# Mutating a minibinder against an AlpA family phage regulatory protein

The surface covered by this 68-residue minibinder consisted of a helical face and the neighboring strands and loops, with hydrophobic side chains set among serines and arginines. It belonged to an AlpA family phage regulatory protein from the Telluria group.

Target sequence: MTHFNQRHSPPYKKADNIPIALQVTTPAPQELPPKFQELIDAAQASPNRSLLKLPETAKRSAMGESTIWRDVSRMTFVPPIRISIRSVAWIEAEVDALLAAKALISRTGAKVNLADFVTALIAA

Starting binder: SLEEALNRMFDRAIGVESEEEFAELERDMEEQAEKMKNPEDRAIYEEMRTFMLEMSRQLLDQLLAEQQ

Folding the sequences together gives this model.
């Protein structure tokens, strides 16, 4: 019998920005302007508990499905939640808050890091 | 196309239910990346492969823990 303890790393490393937020996230420090914090507060208080599957999320955001996933990986789109063993879905109120934040940045020129906004939005 | 390849990858990554399926997914993703001739497309695919494998690992580990 022969064995060799592996002393080398795998040939690749996981990306530093890969989210783990499909479960639970630790709250991050929040230094957002008041209007953006208001969007977060409204989404968290929303009585709307509707969930969106990927095609509806893409249609609502005017984004391609693969673009949504790329933005999720960069925390510039809200991550989905797991709703069953084989499926994920997006919280509609969170998608709408993100879209409102994008519109606000675009129309006012606000200097807000979108990843910081998304991190704060899902921290609750 | 790149879009179609990514969509297939996401669908499979979410649905992995066993270590065997995870290994098969990882192997198939590597083979798909090797077939991509456009270097920009390959870079995007590799970034998403890394993300999807980590997501698939977390979902699979949750599933297996729930079955205990």
């Amino acid at each position: 019998m022969t064995h060799f303890n592996q002393r080398h790393s795998p040939p690749y490393k996981k990306a530093d920005n890969i989210p783990i937020a499909l479960q639970v996230t630790t709250p991050a420090p929040q230094e957002l302007p008041p209007k953006f914090q208001e969007l977060i507060d409204a989404a968290q208080a929303s009585p709307n508990r509707s969930l969106l599957k990927l095609p509806e999320t893409a249609k609502r955001s005017a984004m391609g499905e693969s673009t949504i996933w790329r933005d999720v990986s960069r925390m510039t789109f809200v991550p989905p939640i797991r709703i069953s063993i084989r499926s994920v879905a997006w919280i509609e109120a969170e998608v709408d808050a993100l879209l409102a934040a994008k519109a606000l940045i675009s129309r006012t020129g606000a200097k807000v890091n979108l990843a910081d906004f998304v991190t704060a939005l899902i921290a609750a | 196309s790149l879009e179609e390849a990514l969509n297939r990858m996401f669908d499979r990554a979410i649905g992995v239910e066993s270590e065997e399926e995870f290994a098969e997914l990882e192997r198939d993703m590597e083979e798909q990346a090797e077939k991509m001739k456009n270097p920009e497309d390959r870079a995007i695919y590799e970034e998403m492969r890394t993300f999807m494998l980590e997501m698939s690992r977390q979902l699979l580990d949750q599933l297996l823990a729930e079955q205990q």

All structures and effects here came from comparing computer predictions, and none was measured. Each step mutated the baseline, meaning the best binder up to that point.

## Step 1: T50M+F51Y+L59M

In binder helix 3, F51 lay against target P19, W69 and S73, L59 touched target R82, and T50 had no regular partner. T50M+F51Y+L59M brought a severe impairment in predicted binding. The variant could not be placed reliably. The tyrosine hydroxyl may have been hard to bury, but its effect was not isolated.

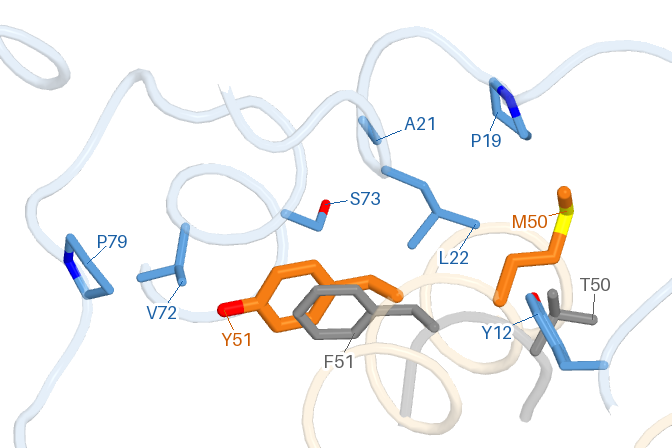
F51Y and T50M near target P19, L22, V72 and S73, with old side chains gray, new ones orange and target residues blue. These views use one predicted model apiece and draw its polar contacts as dashes; the text follows the consensus of the predictions, so the two can differ.

## Step 2: M55F

Binder M55, in helix 3, touched target L22 and W69. The predicted effect of M55F was favorable, and it entered the baseline. The binder shifted, with F55 meeting target W69, P80 and V88, while M48 gained target S73 and F51 gained target V72. A rigid ring probably filled this hydrophobic patch better than methionine.

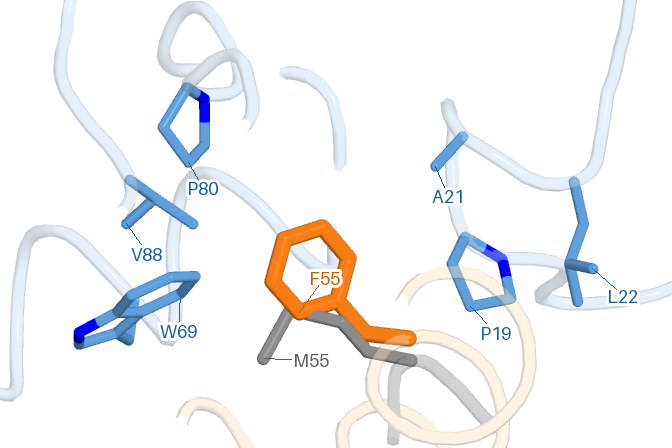
M55F among target L22, W69, P80 and V88.

## Step 3: M52F

Binder M52, one turn away, rested on target W69. The M52F form performed far worse than the baseline in the prediction. No dependable binding position emerged. Perhaps the ring lacked room among the side chains then surrounding the tryptophan.

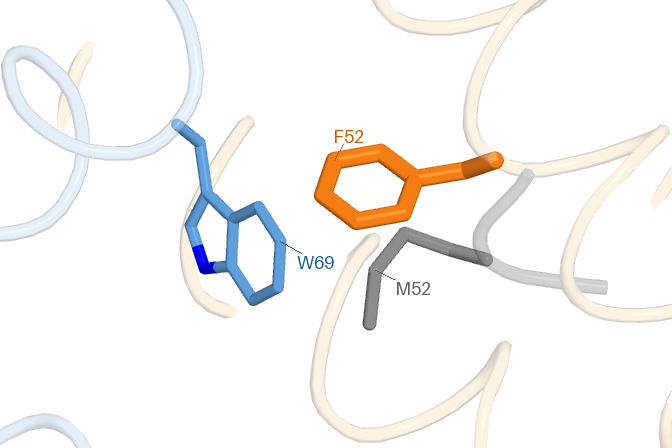
M52F beside target W69.

## Step 4: M48Q

In helix 3, binder M48 spanned target W69, R70 and S73. As modelled, M48Q made the binder inferior to the baseline. Glutamine kept target R70 and hydrogen-bonded to S73 but left W69, and binder I14 lost target R86. The new bond apparently did not repay the lost packing.

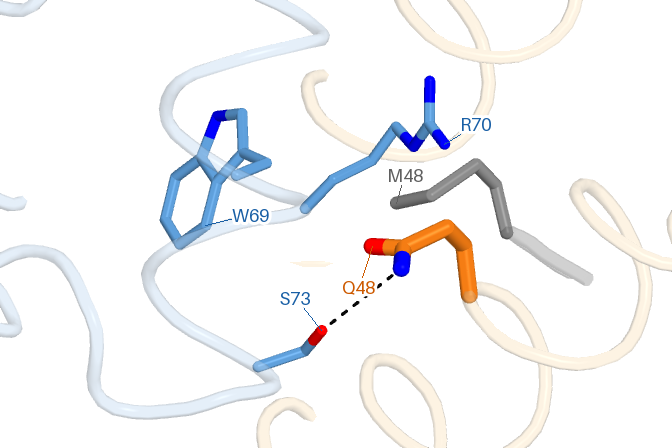
M48Q with target W69, R70 and S73.

## Step 5: I14L

Binder I14, in helix 1, fitted against target W69, R86 and V88. What followed I14L was a large drop in predicted binding. The binder moved, and leucine retained only target V88. Since these side chains are isomers, the fit probably depended on isoleucine's branching near the backbone.

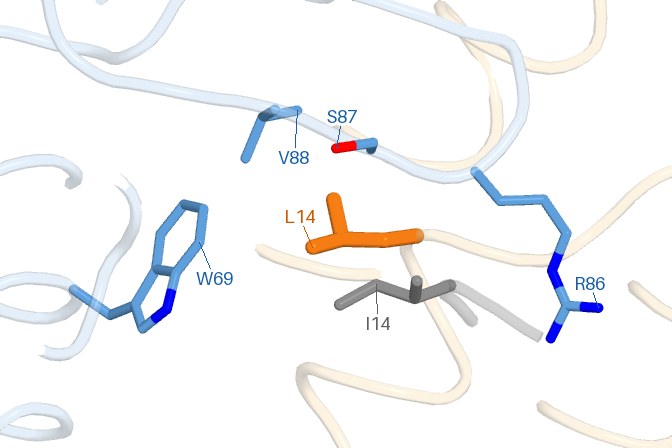
I14L with target W69, R86, S87 and V88.

## Step 6: I14E+E54I+Q58W

This step changed I14 along with two helix 3 residues: Q58, which leaned on target L22, and E54, which grazed it. The computed effect of I14E+E54I+Q58W was highly detrimental. The binder's placement became uncertain. Putting a charge at the hydrophobic contact of position 14 was a plausible cause, though the other mutations may have contributed.

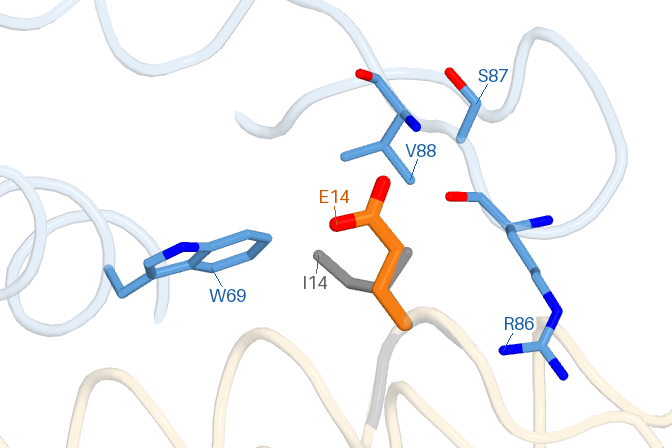
I14E overlaid on the earlier pose, near target W69, R86 and V88.

## Step 7: E3R+M52K+F55K

Binder E3, in helix 1, hydrogen-bonded to target S66, while M52 and F55 both touched target W69. The E3R+M52K+F55K form was predicted to perform far below the baseline. It gave no convincing complex. Lysines likely suited the hydrophobic patch poorly, and the target's arginines may have repelled the added positive charge.

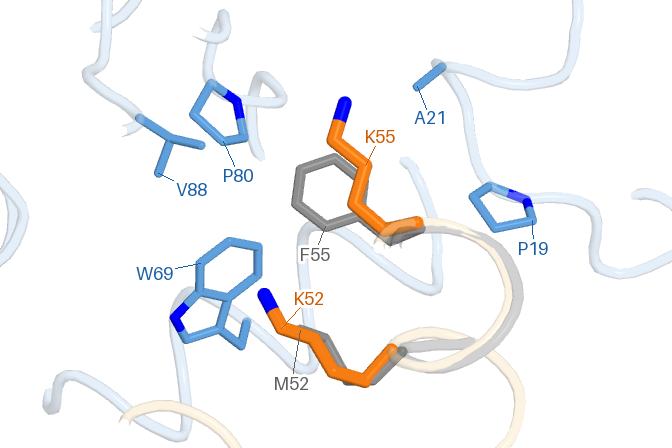
F55K and M52K overlaid on the earlier pose, near target W69, P80 and V88.

## Step 8: M48E+F51L+F55D

Binder M48, F51 and F55 formed a stripe along helix 3 that covered target W69 and its neighbors. M48E+F51L+F55D left the binder greatly inferior in expected binding. Its contacts could not be assigned reliably. Burying two carboxylates would have meant stripping away their water, a probable source of the loss.

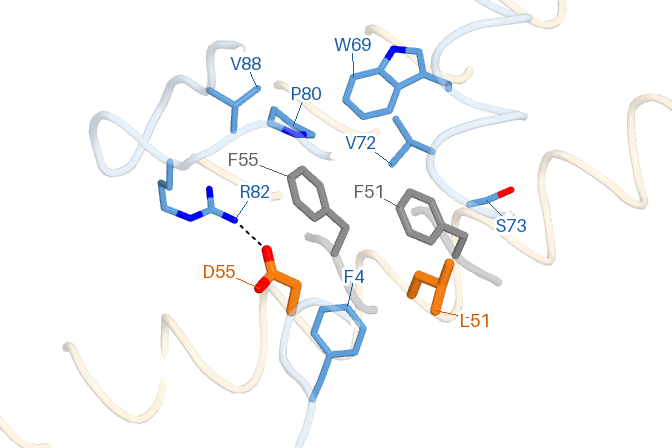
F55D and F51L near target W69, V72, S73, P80 and V88.

## Step 9: E3K+F10L

In helix 1, binder E3 bonded to target S66, and F10 covered target S66 and W69. After E3K+F10L, predicted binding was badly impaired. No trustworthy arrangement remained to show whether the charge reversal or the leucine's shape was responsible.

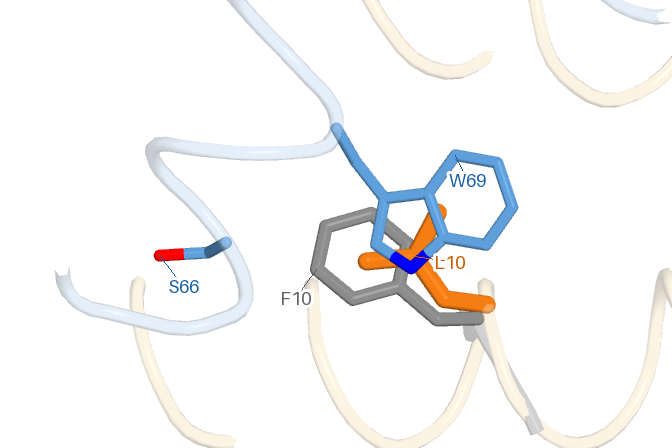
F10L beside target S66 and W69.

## Step 10: E54D+E66D

Along helix 3, binder E54 skimmed target L22, and E66 formed a salt bridge with target R82. The modelled effect of E54D+E66D was detrimental. Neither aspartate held a contact, the binder shifted, and I14 lost target R86. Charge was conserved, so shorter reach or aspartate's weaker helix preference may have mattered.

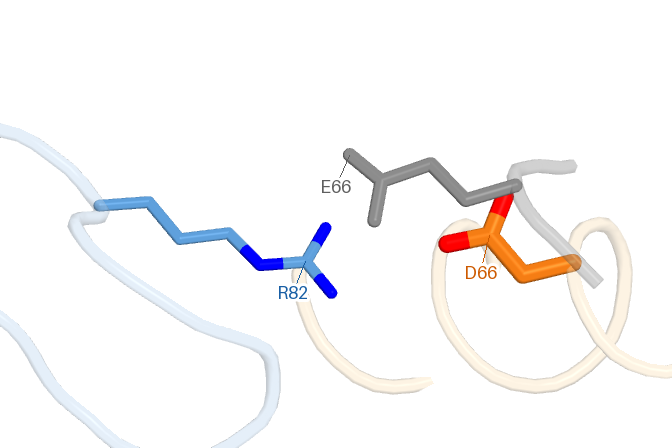
E66D near target R82.

## Step 11: I14E+I44E+E54L

Binder I14 touched target W69, R86 and V88, while in helix 3, I44 met target R70 and E54 brushed target L22. The I14E+I44E+E54L form fared much worse than the baseline in the prediction. E44 gained a salt bridge to target R70, and L54 had no lasting partner. E14 touched target S87 and V88 and hydrogen-bonded to the latter's backbone, but lost W69 and R86. New polar bonds again seemed a poor trade for hydrophobic packing.

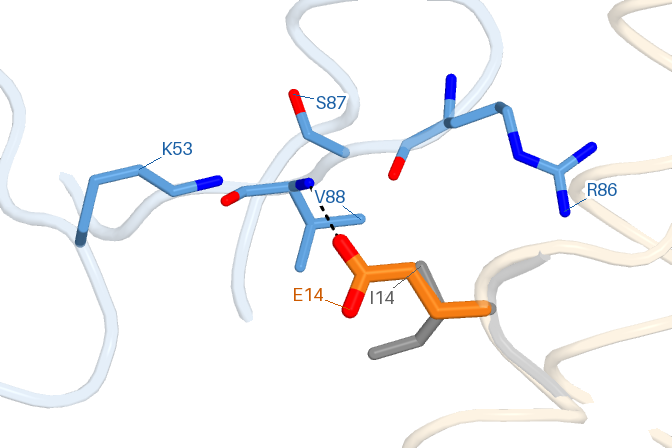
I14E near target R86, S87 and V88, with the old binder overlaid on the new pose.

## Step 12: Q62N

Binder Q62, late in helix 3, only just reached target R82. Q62N made the binder inferior to the baseline in predicted binding. Asparagine kept the same faint contact, so the contacts did not explain the loss.

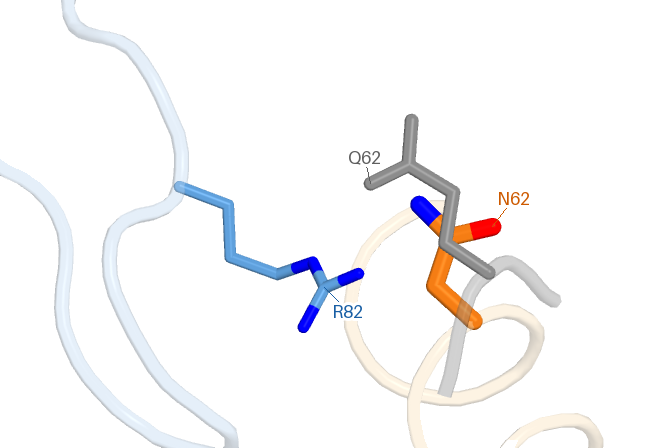
Q62N near target R82.

## Step 13: M52D

Binder M52, lying on target W69, was changed by M52D. A large impairment followed in computed binding. The variant had no well-defined position, plausibly because a short, charged side chain could not replace nonpolar contact with the indole ring.

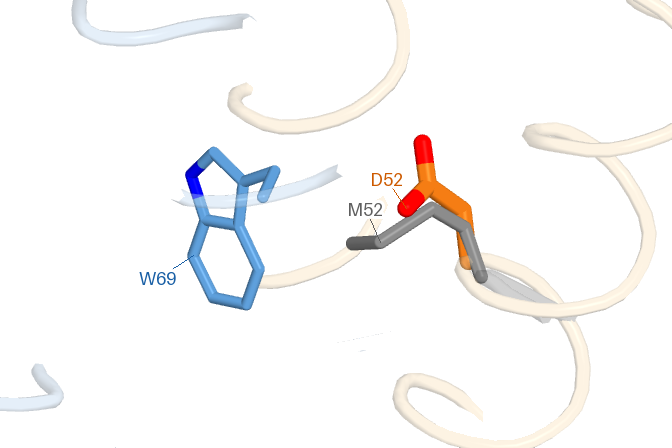
M52D overlaid on the earlier pose, beside target W69.

## Step 14: L6E

Binder L6, in helix 1, lightly touched target S66. The predicted effect of L6E was unfavorable. Glutamate formed a salt bridge with target R70, but binder I44 lost that arginine and E3 lost its hydrogen bond to target S66. The bridge may have drawn the arginine away from more useful packing.

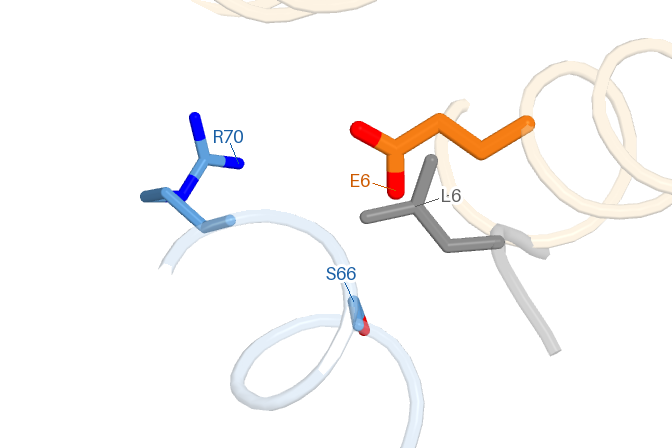
L6E with target S66 and R70.

## Step 15: L6I+F10A

Binder L6 grazed target S66, and F10, a turn later, lay on target S66 and W69. The L6I+F10A form was predicted to perform far better and became the baseline. I6 settled against target S66 and R70, and A10 still touched target W69. Binder N7 gained packing on target S66 and a hydrogen bond to its backbone, while E3 traded its hydrogen bond for packing and F51 lost target W69. Removing the bulky ring may have let helix 1 sit closer, although neither mutation was tested alone.

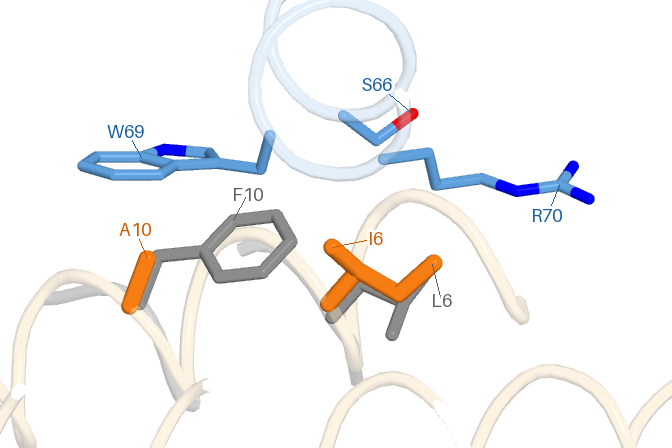
L6I and F10A near target S66, W69 and R70, with the old binder overlaid on the new pose.

## Step 16: E66W

Binder E66, near the C-terminus, paired with target R82. E66W left predicted binding about on par with the baseline and was not kept. Tryptophan found no stable partner, while the backbone of binder L59 gained a hydrogen bond to target R82. Either that bond compensated, or the salt bridge had contributed little.

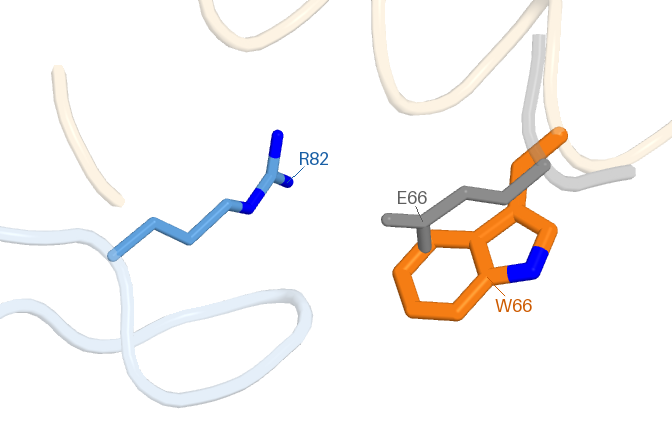
E66W near target R82.

## Step 17: A5L+M52F+L63I

Binder A5, in helix 1, had no consistent target contact, while M52 touched target W69 and L63, in helix 3, met target loop residue I85. A5L+M52F+L63I enhanced predicted binding and was kept. F52 and I63 retained those partners, L5 stayed off the interface, and binder L59 gained target V88. M52F alone had been very damaging in step 3, so F10A may since have made room for its ring. The accompanying mutations could also have accounted for the gain.

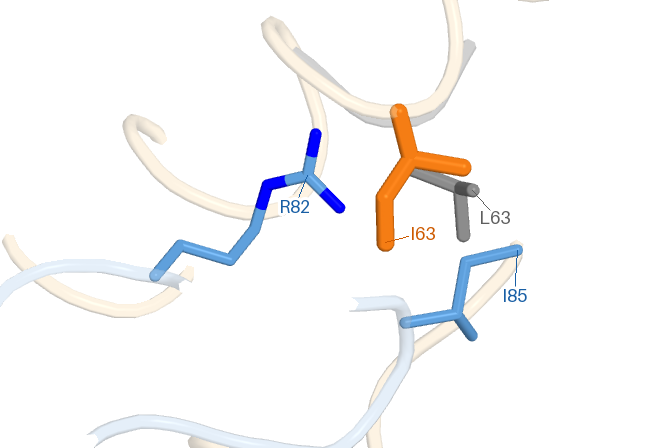
L63I near target R82 and I85.

## The resulting design

The best design carried A5L+L6I+F10A+M52F+M55F+L63I. Its interface was confidently modelled, and its predicted binding was far better than the starting binder's.

Final sequence: SLEELINRMADRAIGVESEEEFAELERDMEEQAEKMKNPEDRAIYEEMRTFFLEFSRQLLDQILAEQQ

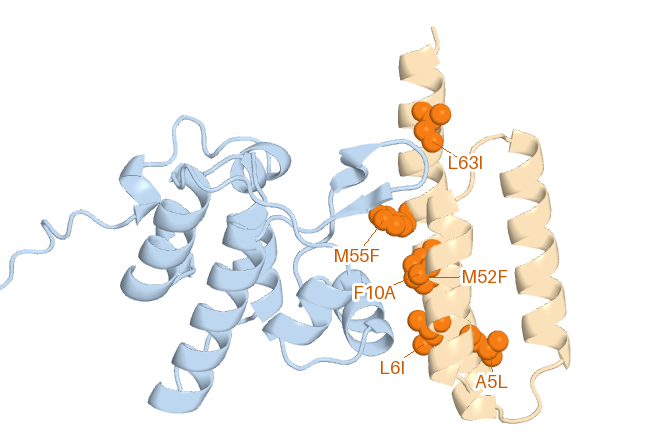
The final complex, with the target pale blue, the binder pale orange and side chains that differ from the start as orange spheres.

## What this target wanted from a binder

The predictions favored a nonpolar enclosure for target W69, built from binder A10, I14, M48, F52 and F55. Single mutations supported isoleucine over leucine at 14, methionine over glutamine at 48, and phenylalanine over methionine at 55. Bulk seemed to need balancing, since phenylalanine at 52 succeeded only in a design with alanine at 10, among other changes.

Around that center, the favored binder placed I6 and N7 on target S66, I44 on target R70, F51 on target V72 and S73, L59 on target R82 and V88, and I63 on target I85. Long polar side chains suited the rim, where E17 reached target R86 and both Q62 and E66 reached target R82, though E66 was replaceable by tryptophan.

The predictions disfavored variants with charges at binder positions 6, 14, 48, 52 or 55, and those with shortened rim side chains. Above all, they argued against gaining a hydrogen bond or salt bridge at the cost of packing on target W69 or R70.